Engineer: This site on a PIN domain-containing protein from Enterobacterales mixes small and nonpolar side chains with acidic ones. A binder has to cover the greasy surface without stripping water from charges it cannot pair. We start from a minibinder of 63 residues.

The target is: MLDTHALIWLAGEPEKLSSEAIAILSDDNNRFYFSSVSIQEIAIKTALNKSSFSIDAEAITKGLLSADYLELPMHATHAYNLADLPEMHQDPFDRMLVSQAKIEGLALITNDGNIIKYCSGYISVIECC

The starting design is: YEEVRYFLRRPGPEGRRAFRRYFPPGGPAWREFLRRARREARSSDFLERRMAKMMLGIFEALL

Predicted starting complex, target first:
Amino acid sequence: MLDTHALIWLAGEPEKLSSEAIAILSDDNNRFYFSSVSIQEIAIKTALNKSSFSIDAEAITKGLLSADYLELPMHATHAYNLADLPEMHQDPFDRMLVSQAKIEGLALITNDGNIIKYCSGYISVIECC
Amino acid sequence: YEEVRYFLRRPGPEGRRAFRRYFPPGGPAWREFLRRARREARSSDFLERRMAKMMLGIFEALL
């Protein structure tokens, strides 16, 4: 599963992806997911004019689906298991992504230092930069 | 593809209008983009193929 920043880089600035991330994304034995929560984060933060999230949310969604990336919708089981997360107090969107990755048994592709530091024993984390 | 990525990063009606001015239907930029993207969507390289399909989906959504 790609986190929100990894999705933005994949679609808009692929040169920022690490060689490790590119190698994983180039392996056709892997299945790649994007969360509906990431699309929500983009839409909310674009409306707030956050520069790193200024992305056309409909366009990135249709692009991802056209490229055969799999949508992971948010379910109640993702939400109520937020209480079981390790301490990571920075971002409610990141907390939801970590919960989804745990519940669905997915590795999370991210460059977020807090996720890498505090969640690597909880889920499989892949650095994307 | 960089032009499509540029307009992806310009959300809202102004960005969509600027996209349509840059890629008028049937114009040279529009035809050049589609020729490249359709060719690369048949690439044997997995990532190149997926990237081309992604660019086509983004392009269609911005129209």

How do they meet?

Analyst: All structures and outcomes here are computed predictions, with no experimental check. The binder's helix 1 and the loop after it lie against target Ala11 to Pro14 and Ser54 to Ile60. Helix 2 reaches the target's Asp56 and Glu58, and helix 4 stretches from around target Ser26, past Ala67, to Ala59. Each mutant is compared with the baseline, the best design so far.

Engineer: What does Arg5Ser do in helix 1?

Analyst: Predicted affinity decreases. Arginine lies against target Gly12 and Pro14, while serine reaches only Gly12. Binder Arg9 also loses its hydrogen bond to the target's Gly12 backbone, so the long side chain may help position its neighbour.

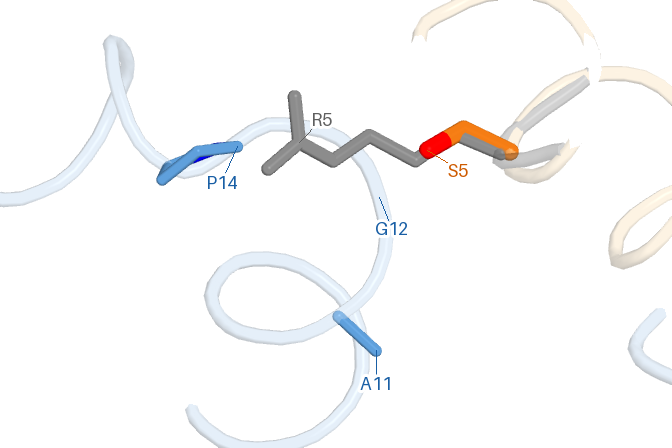
Arg5Ser near target Ala11, Gly12 and Pro14, with the old side chain gray, the new one orange and target residues blue. Only one of the repeated predictions is pictured each time, with dashes for its possible hydrogen bonds; some don't hold up in repeat predictions, and the text doesn't count them.

Engineer: And Lys53Gln with Leu62Val, both in helix 4?

Analyst: That mutant ranks worse. Glutamine still touches target Ala67 but, being neutral, gives up lysine's salt bridge to Asp68. The shorter valine only grazes target Asp56 and Ala59, where leucine sits snugly. Either loss could be responsible.

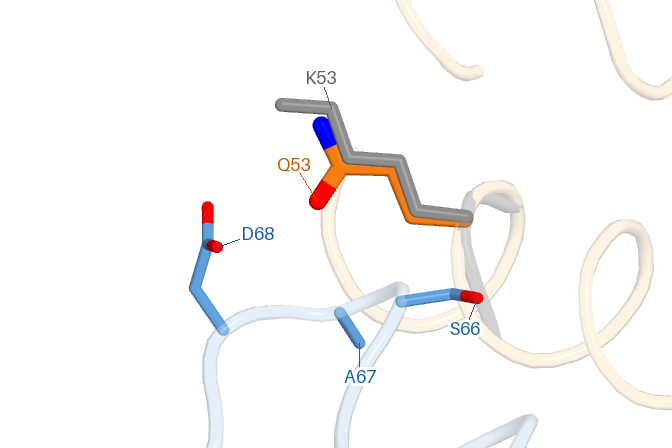
Lys53Gln beside target Ser66, Ala67 and Asp68.

Engineer: How about Phe46Pro, early in helix 4?

Analyst: It is predicted to be harmless, with no clear gain, so the baseline keeps phenylalanine. Proline retains contact with target Ser26 and Asp28 but not Asp27. Binder Arg50 leaves target Ala67, Asp68 and Tyr69 to hydrogen-bond with the Leu25 backbone, and it joins binder Arg49 in forming salt bridges to target Asp28. These gains and losses may cancel.

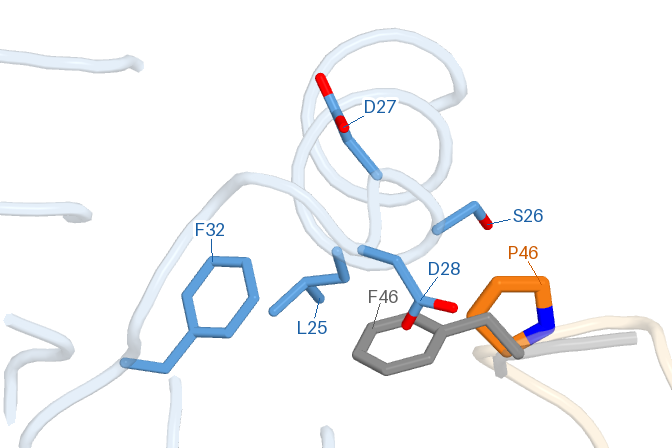
Phe46Pro with target Leu25 to Asp28 and Phe32.

Engineer: What happens with Arg50Ile and Met51Val in the same helix?

Analyst: The pair is predicted to bind more weakly. Isoleucine rests on target Ala67 and Tyr69, but lacks arginine's hydrogen bond to the Ala67 backbone and its Asp68 contact. Valine, like methionine, touches target Pro14. Helix 4 gains contacts elsewhere, while helix 1 loses some with target Ala11, Gly12 and Pro14. Both new residues are beta-branched, which helices tend to disfavor, but their effects cannot be separated.

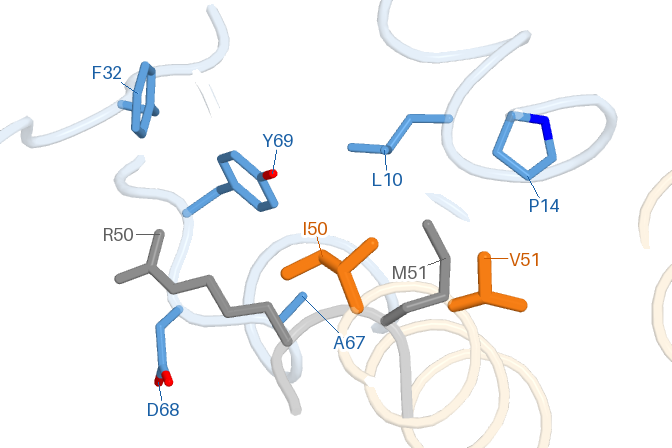
Arg50Ile and Met51Val among target residues including Pro14, Ala67, Asp68 and Tyr69.

Engineer: And Leu62Tyr, near the binder's C terminus?

Analyst: It is predicted to be harmful. Tyrosine keeps the contact with target Ala59 and hydrogen-bonds to Asp56, which leucine merely touches. However, binder Arg16 loses its salt bridges to target Asp56 and Glu58, plausibly a poor exchange.

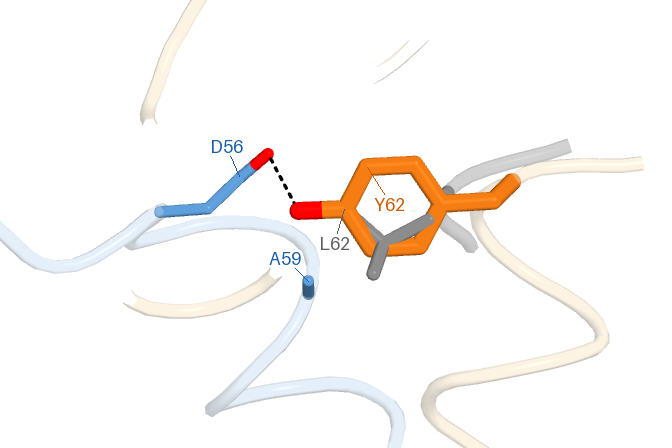
Leu62Tyr next to target Asp56 and Ala59.

Engineer: What about the loop mutations Pro11Ala and Pro24Arg together?

Analyst: Predicted affinity increases, and both enter the baseline. Binder Pro11 touches target Thr46, Ser54, Ile55 and Asp56. Alanine lets go of Thr46, stays against Ile55 and Asp56, and makes a backbone hydrogen bond to Ser54, as binder Arg9 now does too. Unlike proline, alanine has a backbone NH and more freedom to rotate, which may let the loops fit more closely. Binder position 24 has no lasting target contact before or after, but neither mutation can be credited alone.

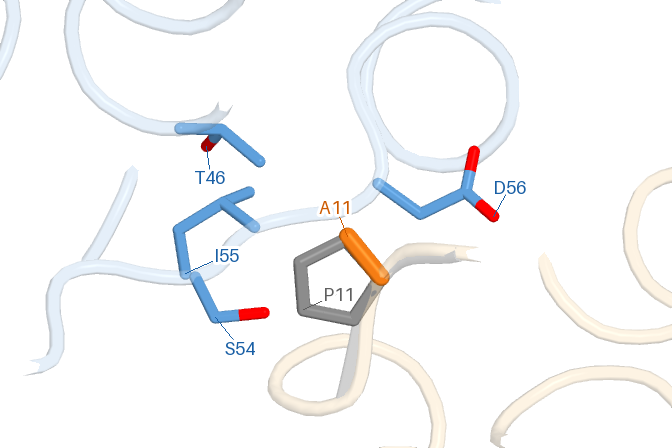
Pro11Ala with target Thr46, Ser54, Ile55 and Asp56.

Engineer: On that baseline, how does Ala61Trp in helix 4 fare?

Analyst: It ranks far worse. Alanine fits against target Ala59 and Lys62, and tryptophan extends to Glu58 as well. Binder Arg16 loses its salt bridges to target Asp56 and Glu58, and binder Leu62 comes off Asp56. The bulky ring seems to crowd this acidic patch.

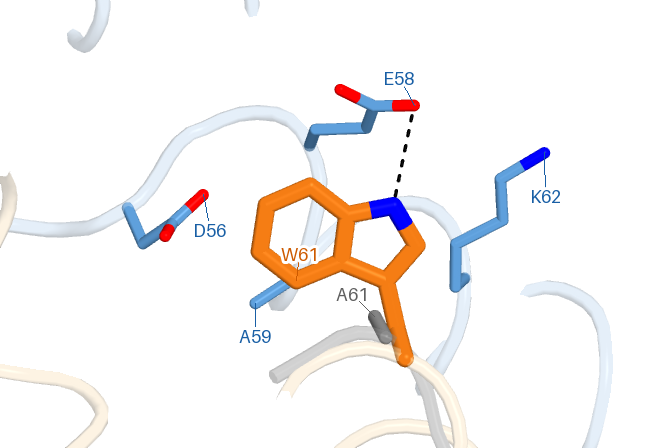
Ala61Trp near target Asp56, Glu58, Ala59 and Lys62.

Engineer: Back in helix 1, what does Arg5Asn give?

Analyst: A large decrease in predicted affinity. Asparagine touches target Gly12 but misses Pro14. Binder Leu8 loses target Ala11, and binder Arg9 trades its hold on target Gly12 and Ile55 for a salt bridge to Glu13. The disturbance appears to spread along the helix.

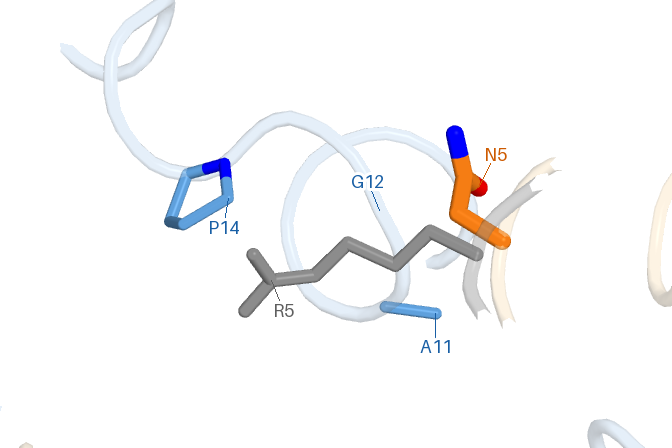
Arg5Asn beside target Ala11, Gly12 and Pro14.

Engineer: And Ala18Glu in helix 2 with Arg36Glu in helix 3?

Analyst: This mutant is predicted to bind worse. Neither position steadily touches the target, before or after, and the small shifts at binder Arg5 and Arg50 offer no clear explanation. Added negative charge may be unwelcome near an acidic target.

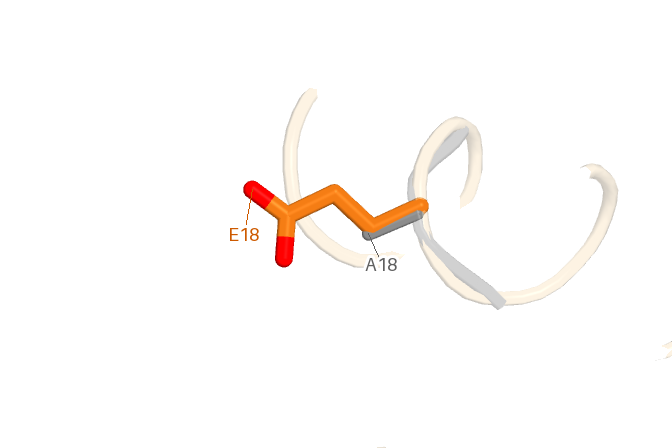
Ala18Glu, with no target residue near enough to draw.

Engineer: What about Leu8His in helix 1 with Met54His in helix 4?

Analyst: It ranks far worse. Leu8 nestles among target Ala11, Ile55, Ala59 and Ile60, and Met54 among target Leu10, Ala11, Gly63, Ala67 and Tyr69. The mutant cannot be placed reliably on the target, so its contacts are unknown. Polar rings probably suit these largely nonpolar surroundings poorly, though each mutation's share is unclear.

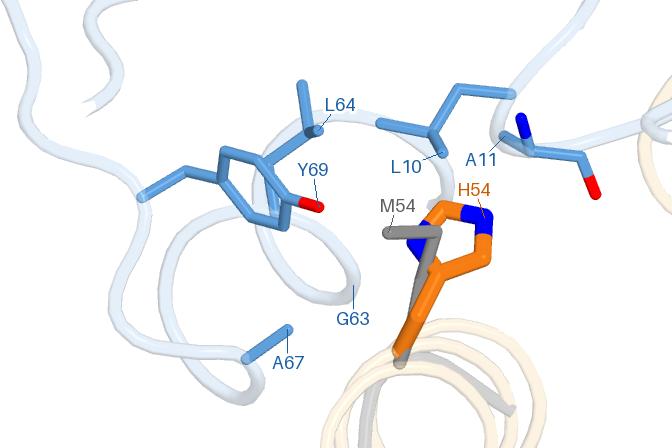
Met54His, with the mutant laid onto the earlier design's pose, among target Leu10, Ala11, Gly63, Leu64, Ala67 and Tyr69.

Engineer: How does Arg5Met compare with the baseline?

Analyst: It is predicted to bind much more weakly. Methionine touches target Ala11 and Gly12 instead of Gly12 and Pro14. Binder Leu8 loses target Ala11, and binder Arg9 loses target Ile55. Serine, asparagine and methionine all forfeit the Pro14 contact and Arg9's hydrogen bond to Gly12, suggesting that neither polarity nor a long flexible chain alone replaces arginine.

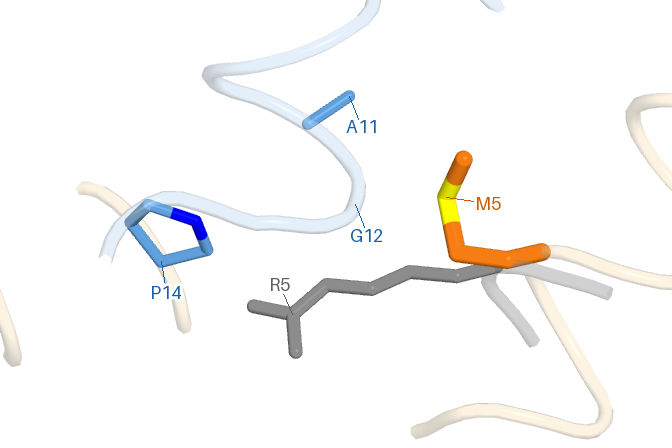
Arg5Met with target Ala11, Gly12 and Pro14.

Engineer: And Met54Gly on its own?

Analyst: Predicted affinity decreases. Where methionine spans from target Leu10 and Ala11 to Tyr69, glycine only brushes Gly63 and Ala67. Binder Leu47 and Lys53 also lose contact with target Ser26 and Ala67, respectively. An unfilled space and a more flexible helix could both contribute.

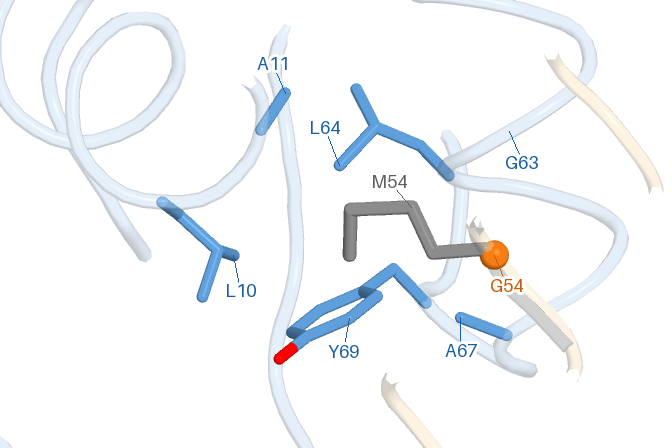
Met54Gly among target Leu10, Ala11, Gly63, Leu64, Ala67 and Tyr69.

Engineer: What does Ile58Leu do, one turn further along helix 4?

Analyst: It ranks worse. Leucine keeps isoleucine's contact with target Ala59 and adds Gly63, so the contacts do not explain the result.

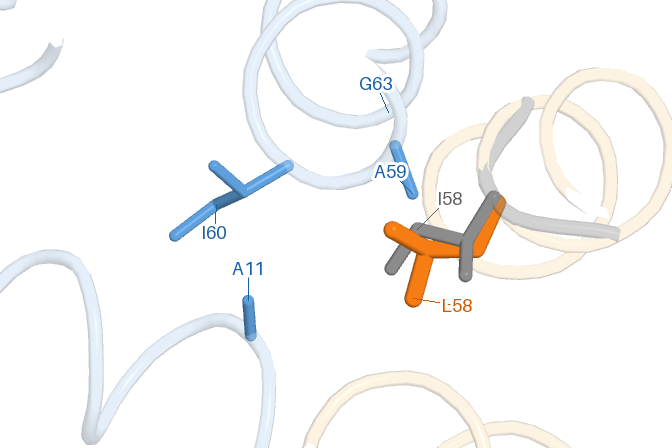
Ile58Leu near target Ala11, Ala59, Ile60 and Gly63.

Engineer: How about Leu8Glu in helix 1?

Analyst: It is predicted to be very harmful. The backbone hydrogen bond to target Asp56 and the Ile55 contact survive, but packing against Ala11, Ala59 and Ile60 disappears. Binder Arg9 shifts from target Ile55 to Glu13, and binder Ala11 loses its hydrogen bond to target Ser54. A carboxylate is probably costly to bury here, especially beside an aspartate.

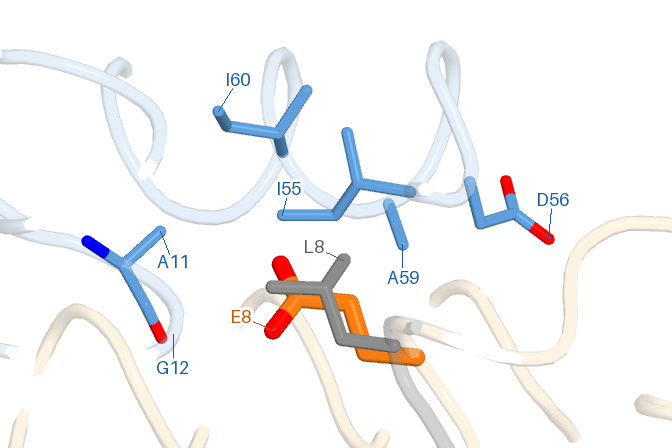
Leu8Glu among target Ala11, Gly12, Ile55, Asp56, Ala59 and Ile60.

Engineer: And Leu47Tyr in helix 4?

Analyst: That mutant is predicted to bind more tightly and becomes the baseline. Tyrosine touches target Ile22, Leu25 and Ser26, just as leucine does in the preceding baseline. Its broad ring may cover this stretch of helix more fully, though the unchanged partners leave the reason open.

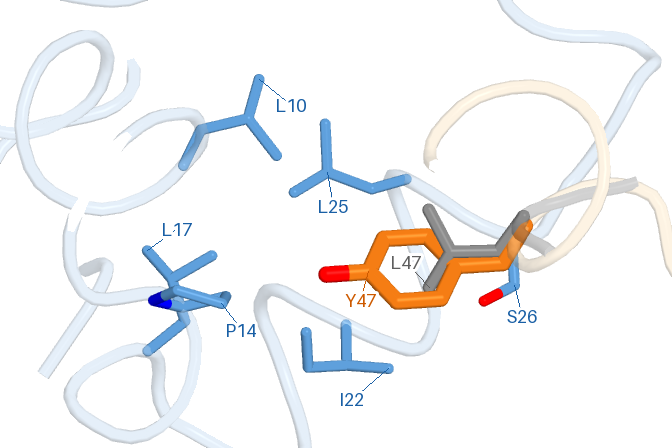
Leu47Tyr with target residues including Ile22, Leu25 and Ser26.

Engineer: What happens with Glu3Pro, at the start of helix 1?

Analyst: It is predicted to be helpful and is carried forward. Neither residue makes a lasting target contact, so the interface gives no direct explanation. Proline is often tolerated in a helix's first turn and may stiffen it, and removing a negative charge might ease the approach to an acidic target.

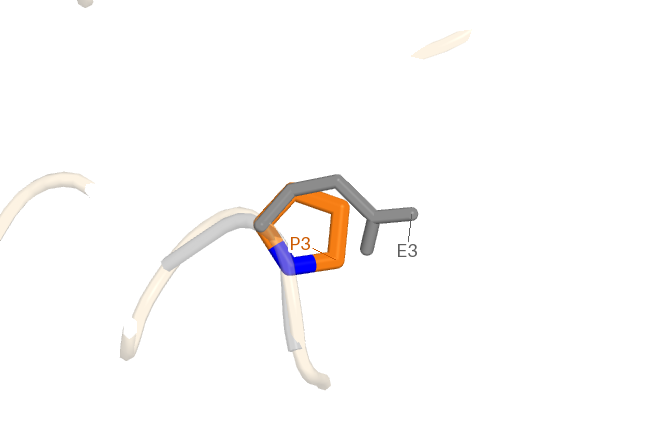
Glu3Pro, with no target residue close enough to show.

Engineer: And Arg16Asp in helix 2?

Analyst: Predicted affinity decreases, so arginine stays. Its salt bridges to target Asp56 and Glu58 vanish, and aspartate, short and probably repelled by those acids, finds no steady partner. Binder Arg10 gains a backbone hydrogen bond with target Ser54, while binder Arg9 loses its bond to target Gly12.

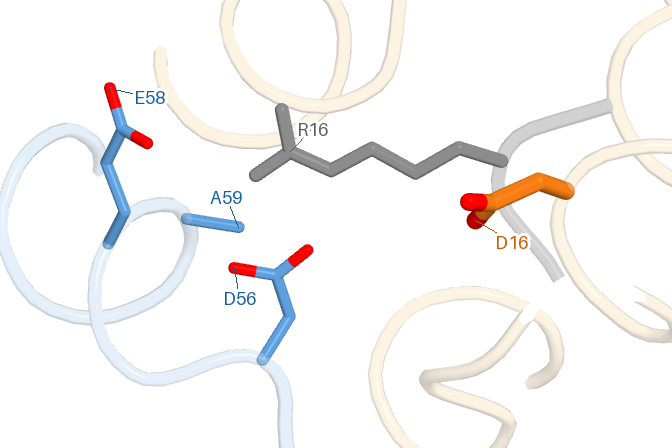
Arg16Asp near target Asp56, Glu58 and Ala59.

Engineer: Which design is best overall?

Analyst: The one carrying Glu3Pro, Pro11Ala, Pro24Arg and Leu47Tyr. It ranks far better than the start, and its interface is predicted with confidence.

Its sequence is: YEPVRYFLRRAGPEGRRAFRRYFRPGGPAWREFLRRARREARSSDFYERRMAKMMLGIFEALL

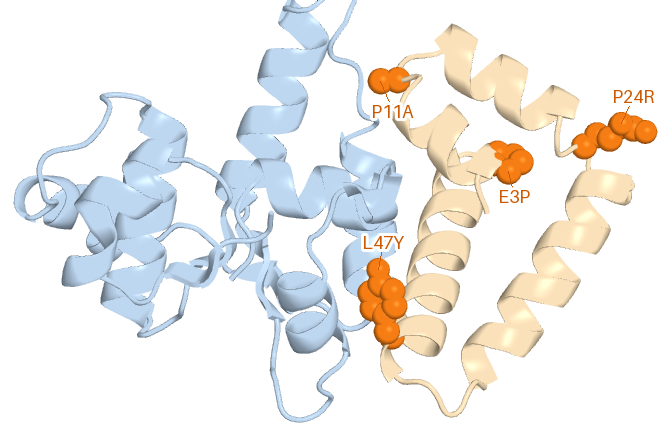
The whole final complex, with the target pale blue, the binder pale orange and the side chains that differ from the start as orange spheres.

Engineer: So what does this target want from a binder?

Analyst: The predictions favor a nonpolar centre, with binder Leu8 against target Ala11, Ile55, Ala59 and Ile60, and binder Met54 filling the space between target Leu10 and Tyr69. Along helix 4 they prefer tyrosine to leucine at 47, isoleucine to leucine at 58, a small residue at 61 and leucine at 62.

Around that centre they favor arginines: Arg5 on target Gly12 and Pro14, Arg9 bonded to the Gly12 backbone, and Arg16 paired with target Asp56 and Glu58. Keeping binder Arg50 and Lys53 near target Asp68, and placing binder Ala11 by target Ser54, also looks favorable, though that evidence comes from paired mutations. Binder position 46 tolerates proline, and position 3, outside the interface, prefers it to glutamate.

They disfavor putting charge in the nonpolar centre or hollowing it out, adding bulk at 61 or 62 that disrupts Arg16's salt bridges, and making the binder more acidic. A new contact needs to be weighed against those it displaces.